How does a binder grip a surface where oily side chains lie right beside charged ones? The target, a glutaredoxin domain-containing protein from Actinomycetes, poses this problem with strands and helices that mix aromatic, aliphatic and acidic residues. Every structure and outcome here is computed, and none is measured.

The target sequence: MPDLTRTMSHRDDALRVVMWTKPGCAACARTEKLLTRHDVPVLEEDMTAEILQFAADMGFREAPVVLGVRPDGTSTWWAGLDFTRIAEFVGLARKERDHV

The starting nanobody: QVQLQESGGGLVQAGGSLRLSCTTSGLTSSGSVLSWFRQAPGEEREFVGAIEWTGRILDYADSVKGRFTISRDNAKNTFYLQMNSLKTEDTAVYYCAAFDVTLGRSVTSRFYWGQGTQVTVSS

Modelled complex:
Amino acid sequence: MPDLTRTMSHRDDALRVVMWTKPGCAACARTEKLLTRHDVPVLEEDMTAEILQFAADMGFREAPVVLGVRPDGTSTWWAGLDFTRIAEFVGLARKERDHV
Amino acid sequence: QVQLQESGGGLVQAGGSLRLSCTTSGLTSSGSVLSWFRQAPGEEREFVGAIEWTGRILDYADSVKGRFTISRDNAKNTFYLQMNSLKTEDTAVYYCAAFDVTLGRSVTSRFYWGQGTQVTVSS
Repeated sequence: MPDLTRTMSHRDDALRVVMWTKPGCAACARTEKLLTRHDVPVLEEDMTAEILQFAADMGFREAPVVLGVRPDGTSTWWAGLDFTRIAEFVGLARKERDHV
Repeated sequence: QVQLQESGGGLVQAGGSLRLSCTTSGLTSSGSVLSWFRQAPGEEREFVGAIEWTGRILDYADSVKGRFTISRDNAKNTFYLQMNSLKTEDTAVYYCAAFDVTLGRSVTSRFYWGQGTQVTVSS
């Protein structure tokens, strides 16, 4: 049987974005569209009580709440429509394609 | 099993310094955020500051900016809170906390808390 631990480890290093969203959120829709248009993998999740508490603690006052995971395994959090972060991850996706 | 353990609390005179440690185990996600909170008797828990797993500072509470510094030891599973220029209003139980996101078959997120360490600042 394949070693699922090894598979999970490779996936943990993969470029991707997790977005916690709420219904009717224009910033969420725009963020998702810009990222996916440029081949950034996006996983969408509904807001949970835990994410709402985390956002409150961090001073995040806007949706979406976003976790970006870079190819080197580092990550960053942001909230709301953030063109600087979107551009960063779009650029990382371009680099991933160029190395293949 | 995620575990967080604070240490380094104690009694210190106003104007003094103290360094707290938080030893972590069981954190498996690149998305983890480590943070310090404090709670004085009869008060609500207060955010102090947060650091991303990689060592990037996310925020400090206004009440501690310029006086407190969060850092990570690259060689250890330990994060620190360096507290300088302590004031009597910094007296509290200090908690290390982790917000952990696991990207397995589904996305899960969870808070984990240490037991707390007492800091007492005397005038």

Residues are numbered sequentially along each chain, not by an antibody scheme. Each trial alters the incumbent, the best design so far, and is compared with it.

## Trial 1: position 107

What does V107E do in the binder's CDR3 loop? Computed binding goes down sharply, and no reliable pose emerges. Val107 rests against the target's Val18, Trp20, Leu43 and Glu45, so glutamate probably brings charge into an oily patch, next to another acid.

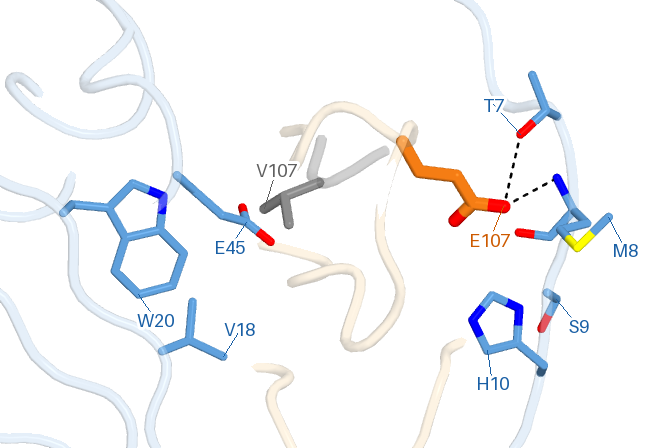
V107E near target Val18, Trp20 and Glu45, with the old side chain gray, the new one orange and target residues blue. Throughout, dashed lines are the polar contacts of just the one model drawn; some don't hold up in repeat predictions, and the text doesn't count them.

## Trial 2: positions 58 and 107

How does L58M + V107I fare? It is predicted to bind better and becomes the incumbent. In CDR2, leucine touches only the target's Met58, while methionine also reaches Phe60 and Trp77. Ile107 keeps target Val18, Leu43 and Glu45 but leaves Trp20. Flexible methionine may fill its hydrophobic site more fully, though neither change is tested alone.

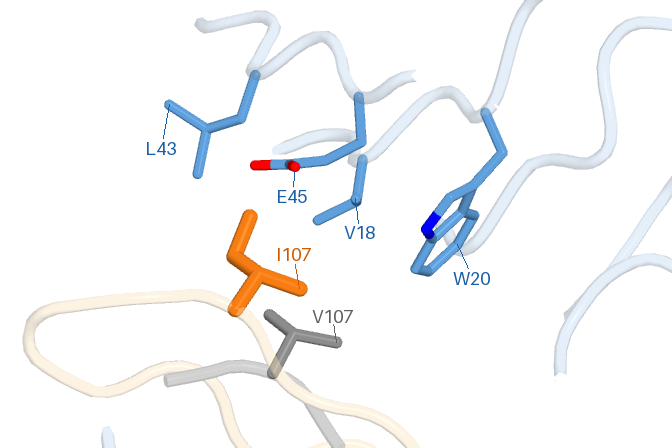
V107I beside target Val18, Trp20, Leu43 and Glu45.

## Trial 3: positions 104 and 107

What follows from G104E + I107T in CDR3? The variant is expected to be a much weaker binder, and its placement is uncertain. Gly104 has no steady target contact, but glutamate could restrict the loop. Threonine puts a hydroxyl where isoleucine meets target Val18 and Leu43. Either could be responsible.

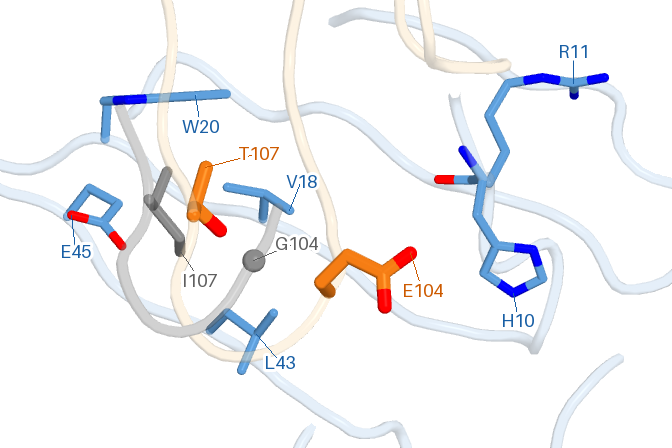
G104E + I107T near target His10, Arg11, Val18 and Leu43.

## Trial 4: positions 56 and 102

Where does R56Y + T102E lead? Computed binding goes far down, with no dependable pose. CDR2's Arg56 lies near the like charge of target Arg85, but it also hydrogen-bonds to Thr76 and the Trp77 backbone. Losing those bonds may outweigh any relief from repulsion. CDR3's Thr102 has no lasting contact, so the new acid's part is unclear.

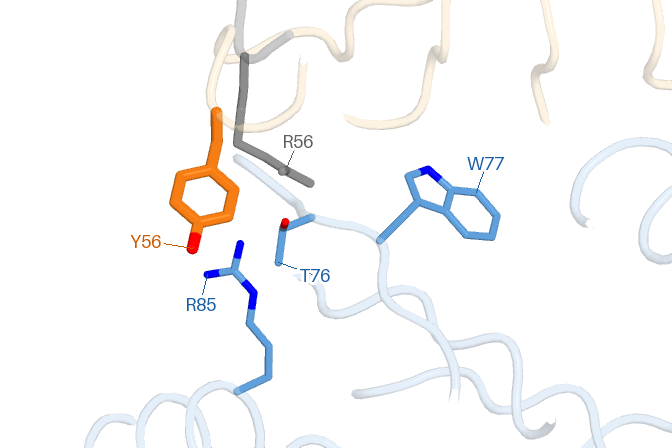
R56Y laid onto the earlier pose, by target Thr76, Trp77 and Arg85.

## Trial 5: positions 52 and 103

And E52Y + L103D? It is predicted to bind far worse and cannot be placed with confidence. CDR2's Glu52 hydrogen-bonds to target Thr76 and the Trp77 backbone, an arrangement a bulky ring may not reproduce. CDR3's Leu103 leans on target Arg16. Aspartate might pair with that arginine, but it offers less nonpolar surface.

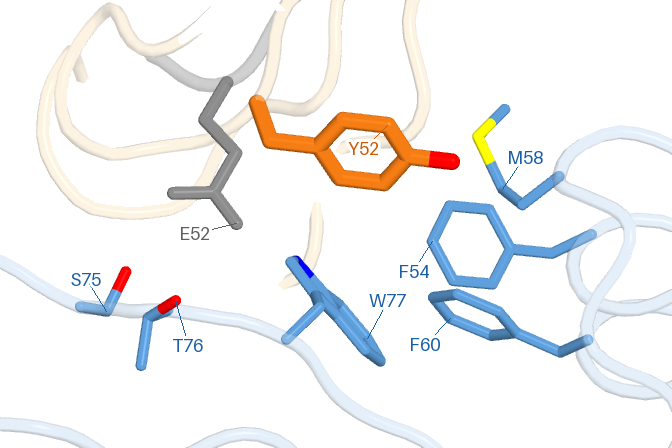
E52Y laid onto the earlier pose, near target Phe60, Thr76 and Trp77.

## Trial 6: positions 27 and 54

What comes of L27I + T54A? Computed binding goes down steeply. CDR1's position 27 makes no steady contact with either side chain. In CDR2, alanine gives up threonine's contact with target Thr74. Binder Glu52 also loses its bond to the target's Trp77 backbone, and Phe37 leaves target Asp57. New contacts appear elsewhere, but CDR2 may be less well seated.

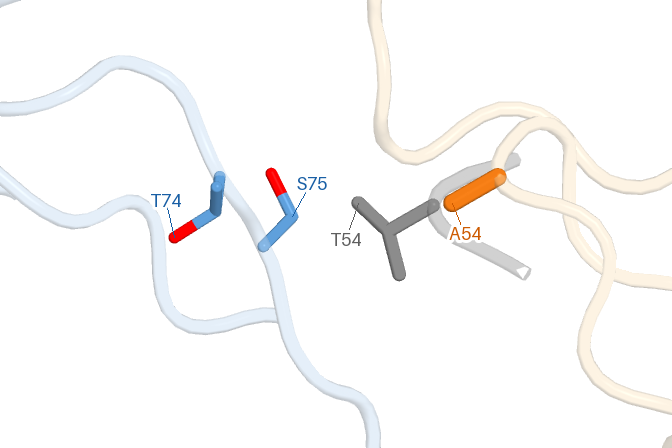
T54A beside target Thr74 and Ser75.

## Trial 7: position 109

What does removing one hydroxyl with S109A do? The result is expected to be a stronger binder and takes over as incumbent. CDR3's serine only grazes target Thr48, Glu50 and Ile51, whereas alanine settles against Trp20 and Ile51. A methyl group plausibly suits these nonpolar neighbors. Binder Phe111 also trades packing against target Glu50 for a backbone hydrogen bond to it.

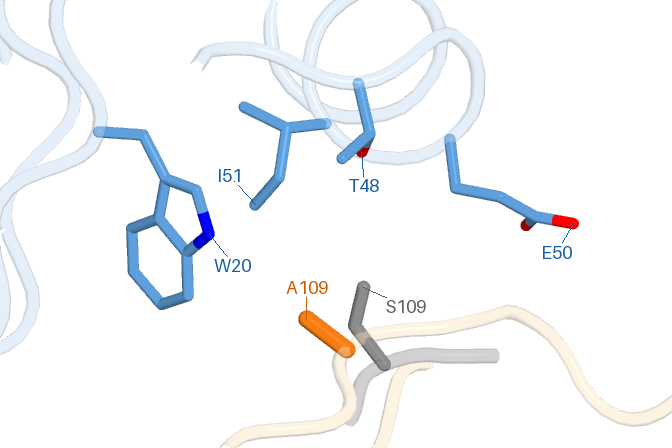
S109A among target Trp20, Thr48, Glu50 and Ile51.

## Trial 8: positions 31 and 109

How about G31D + A109W? This pair is predicted to bind much worse, and no trustworthy pose is found. CDR1's Gly31 bonds through its backbone to target Trp77, a close approach that a side chain could disturb. Tryptophan may also be too large for alanine's place against target Trp20 and Ile51.

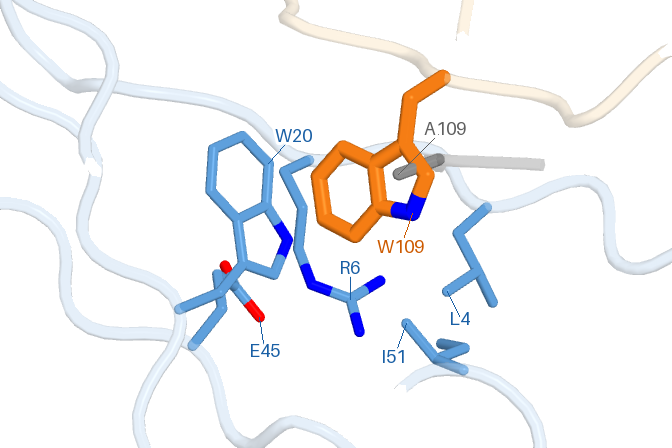
A109W near target Trp20, Glu45 and Ile51.

## Trial 9: position 28

Does T28S matter? Computed binding stays about the same, and the incumbent remains. Neither side chain at this CDR1 position holds on to the target. Binder Ser30 loses hydrogen bonds to target Gly73 and Ser75 while Gly31 gains one to Ser75, perhaps an even trade.

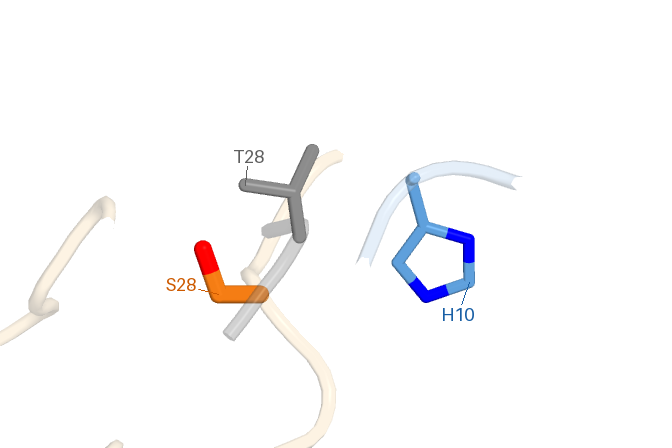
T28S with target His10.

## Trial 10: positions 99 and 109

What happens with F99H + A109S? A far weaker binder is expected, with its pose unresolved. CDR3's Phe99 lies against target Glu50, Ile51, Phe54 and Trp77, a largely hydrophobic site that smaller, polar histidine probably fills poorly. Restoring serine also undoes the change from trial 7.

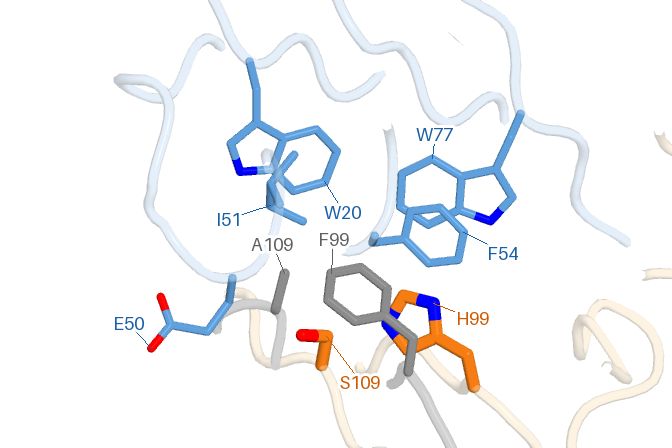
F99H + A109S among target Trp20, Ile51, Phe54 and Trp77.

## Trial 11: position 31

What is the effect of G31V? It is predicted to bind worse. Valine reaches target Leu67, but glycine's backbone bond to Trp77 disappears. Binder Val101 also loses target Trp20 and Leu67, and Ser30 loses its bond to target Ser75. The new side chain seems to displace more than it adds.

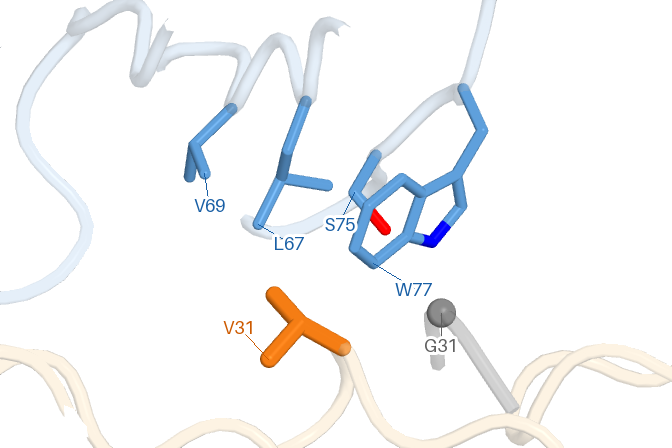
G31V beside target Leu67, Val69, Ser75 and Trp77.

## Trial 12: position 31

And G31D on its own? Computed binding goes down a long way. Aspartate merely brushes target Ser75 and Trp77, and the hydrogen bonds from binder positions 31 and 30 to Trp77 and Ser75, respectively, are lost. With both valine and aspartate faring poorly, the site appears to favor having no side chain. This change alone could explain trial 8.

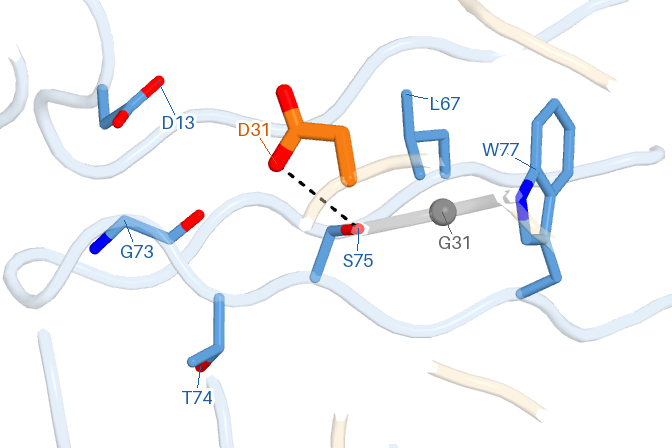
G31D near target Leu67, Ser75 and Trp77.

## Trial 13: positions 107 and 109

How do two threonines, I107T + A109T, compare? The variant is expected to be a weaker binder. Thr107 touches target Trp20 instead of Val18, Leu43 and Glu45. Thr109 hydrogen-bonds to target Glu50 but gives up Trp20 and Ile51, and binder Phe111 loses its backbone bond to Glu50. The new polar contact apparently cannot repay the lost packing.

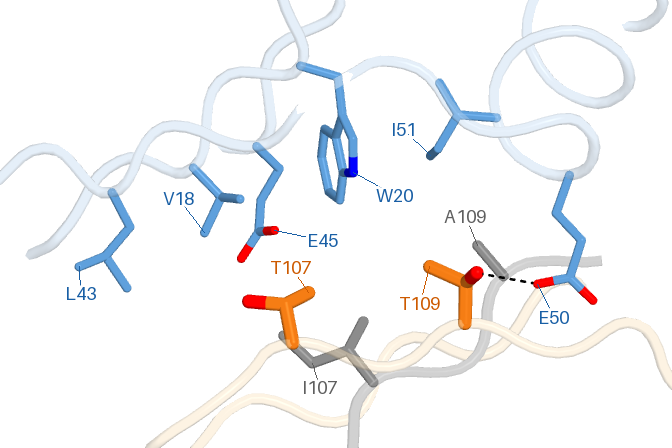
I107T + A109T among target Val18, Trp20, Leu43, Glu50 and Ile51.

## Trial 14: positions 52 and 107

What do the rings of E52H + I107Y bring? Computed binding goes down heavily, leaving no convincing pose. In this incumbent Glu52 only skims target Ser75, Thr76 and Trp77, so lost contacts there explain little. Tyrosine may be too bulky for isoleucine's spot against target Val18, Leu43 and Glu45, though the two effects cannot be separated.

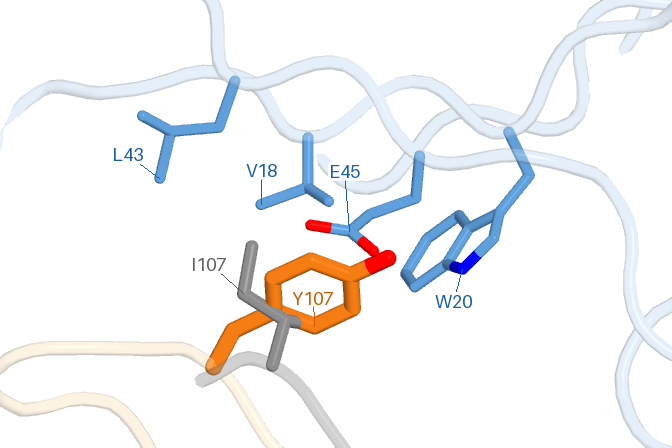
I107Y laid onto the earlier pose, by target Val18, Trp20, Leu43 and Glu45.

## Trial 15: positions 100 and 111

Where does D100V + F111Y leave CDR3? It is predicted to bind better and is the new incumbent. Tyr111 keeps phenylalanine's backbone bond to target Glu50 and its contact with Phe54, lets go of Gln53, and adds a hydrogen bond to Asp57. Position 100 has no steady contact before or after, but removing an acid near an acidic helix might help too. The credit cannot be divided.

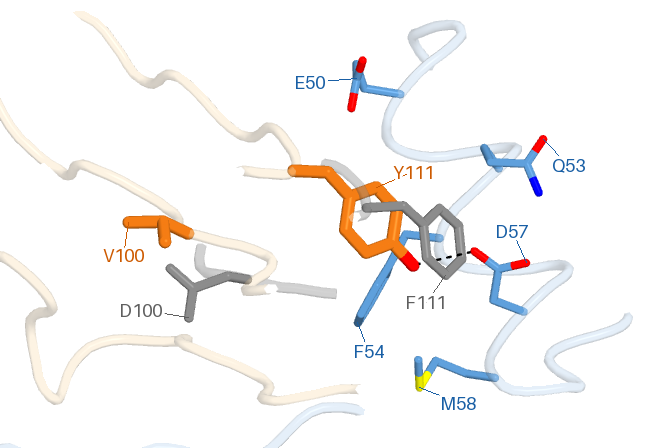
D100V + F111Y near target Glu50, Gln53, Phe54 and Asp57.

## Trial 16: position 26

What does G26H do in CDR1? Computed binding is essentially unchanged, so the incumbent stays. Neither glycine nor histidine engages the target, which suggests that this position lies outside the working interface.

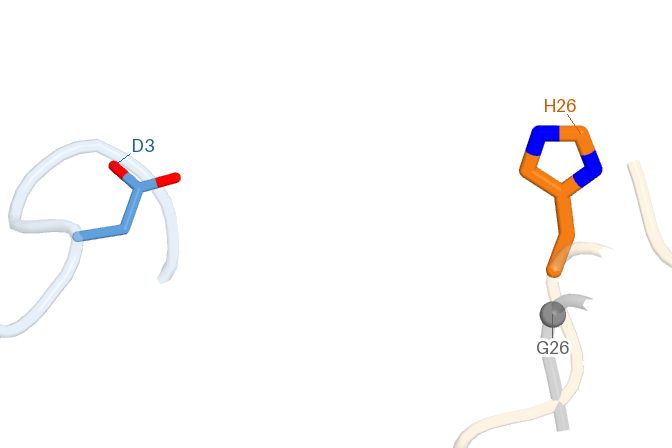
G26H with target Asp3.

## Trial 17: positions 28 and 99

What results from T28N + F99Y? It is predicted to bind far worse. Position 28 still makes no steady contact. Tyr99 retains target Ile51, Phe54 and Trp77 but loses Glu50, and binder Ala109 parts from target Ile51. The hydroxyl may be hard to accommodate, although these modest shifts do not fully explain so large a drop.

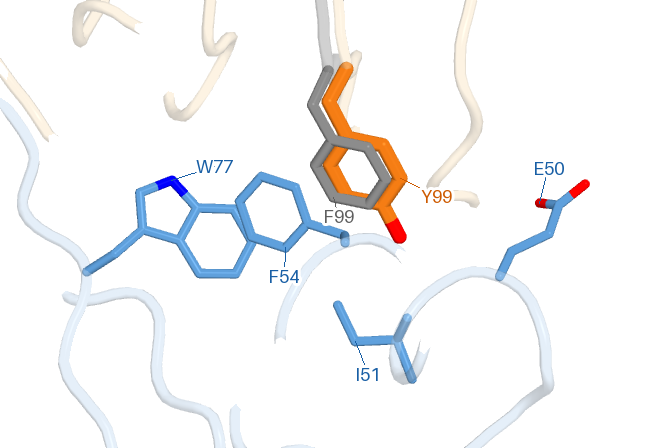
F99Y among target Glu50, Ile51, Phe54 and Trp77.

## What the target wants

The best design comes from trial 15. It carries L58M + D100V + V107I + S109A + F111Y and is predicted to bind far better than the start, with a confidently modelled interface.

Its sequence: QVQLQESGGGLVQAGGSLRLSCTTSGLTSSGSVLSWFRQAPGEEREFVGAIEWTGRIMDYADSVKGRFTISRDNAKNTFYLQMNSLKTEDTAVYYCAAFVVTLGRSITARYYWGQGTQVTVSS

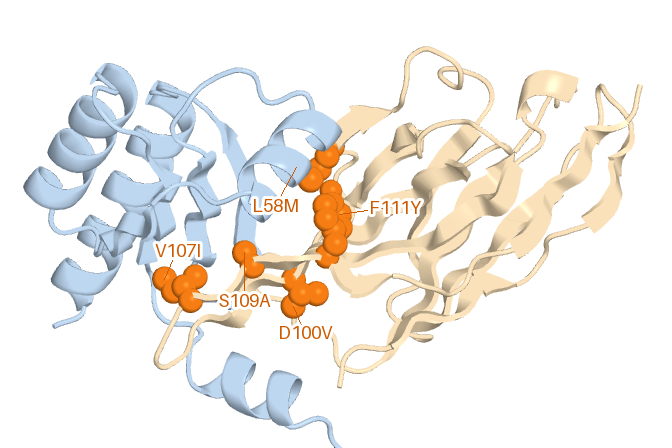
The final complex, with the target pale blue, the binder pale orange and the changed side chains as orange spheres.

The predictions favor well-fitted nonpolar side chains at the center. Binder Phe99 and Val33 meet target Phe54 and Trp77, Val101 meets Trp20 and Leu67, and framework Phe47 and CDR2's Met58 cover the target's Met58. Binder position 107 favors an aliphatic residue against target Val18 and Leu43, and position 109 favors alanine against target Ile51.

Around this core, the predictions favor keeping specific hydrogen bonds: binder Gly31 to target Ser75 and Trp77, Glu52 and Arg56 to Thr76, and Tyr111 to Asp57. Binder Thr54 is best left against target Thr74, while positions 26 and 28 tolerate the single changes tried.

They argue against a side chain at binder position 31 and a charge at 107. Less certainly, since those changes came in pairs, they also disfavor polar rings at 99 and threonine or large aromatics at 107 and 109.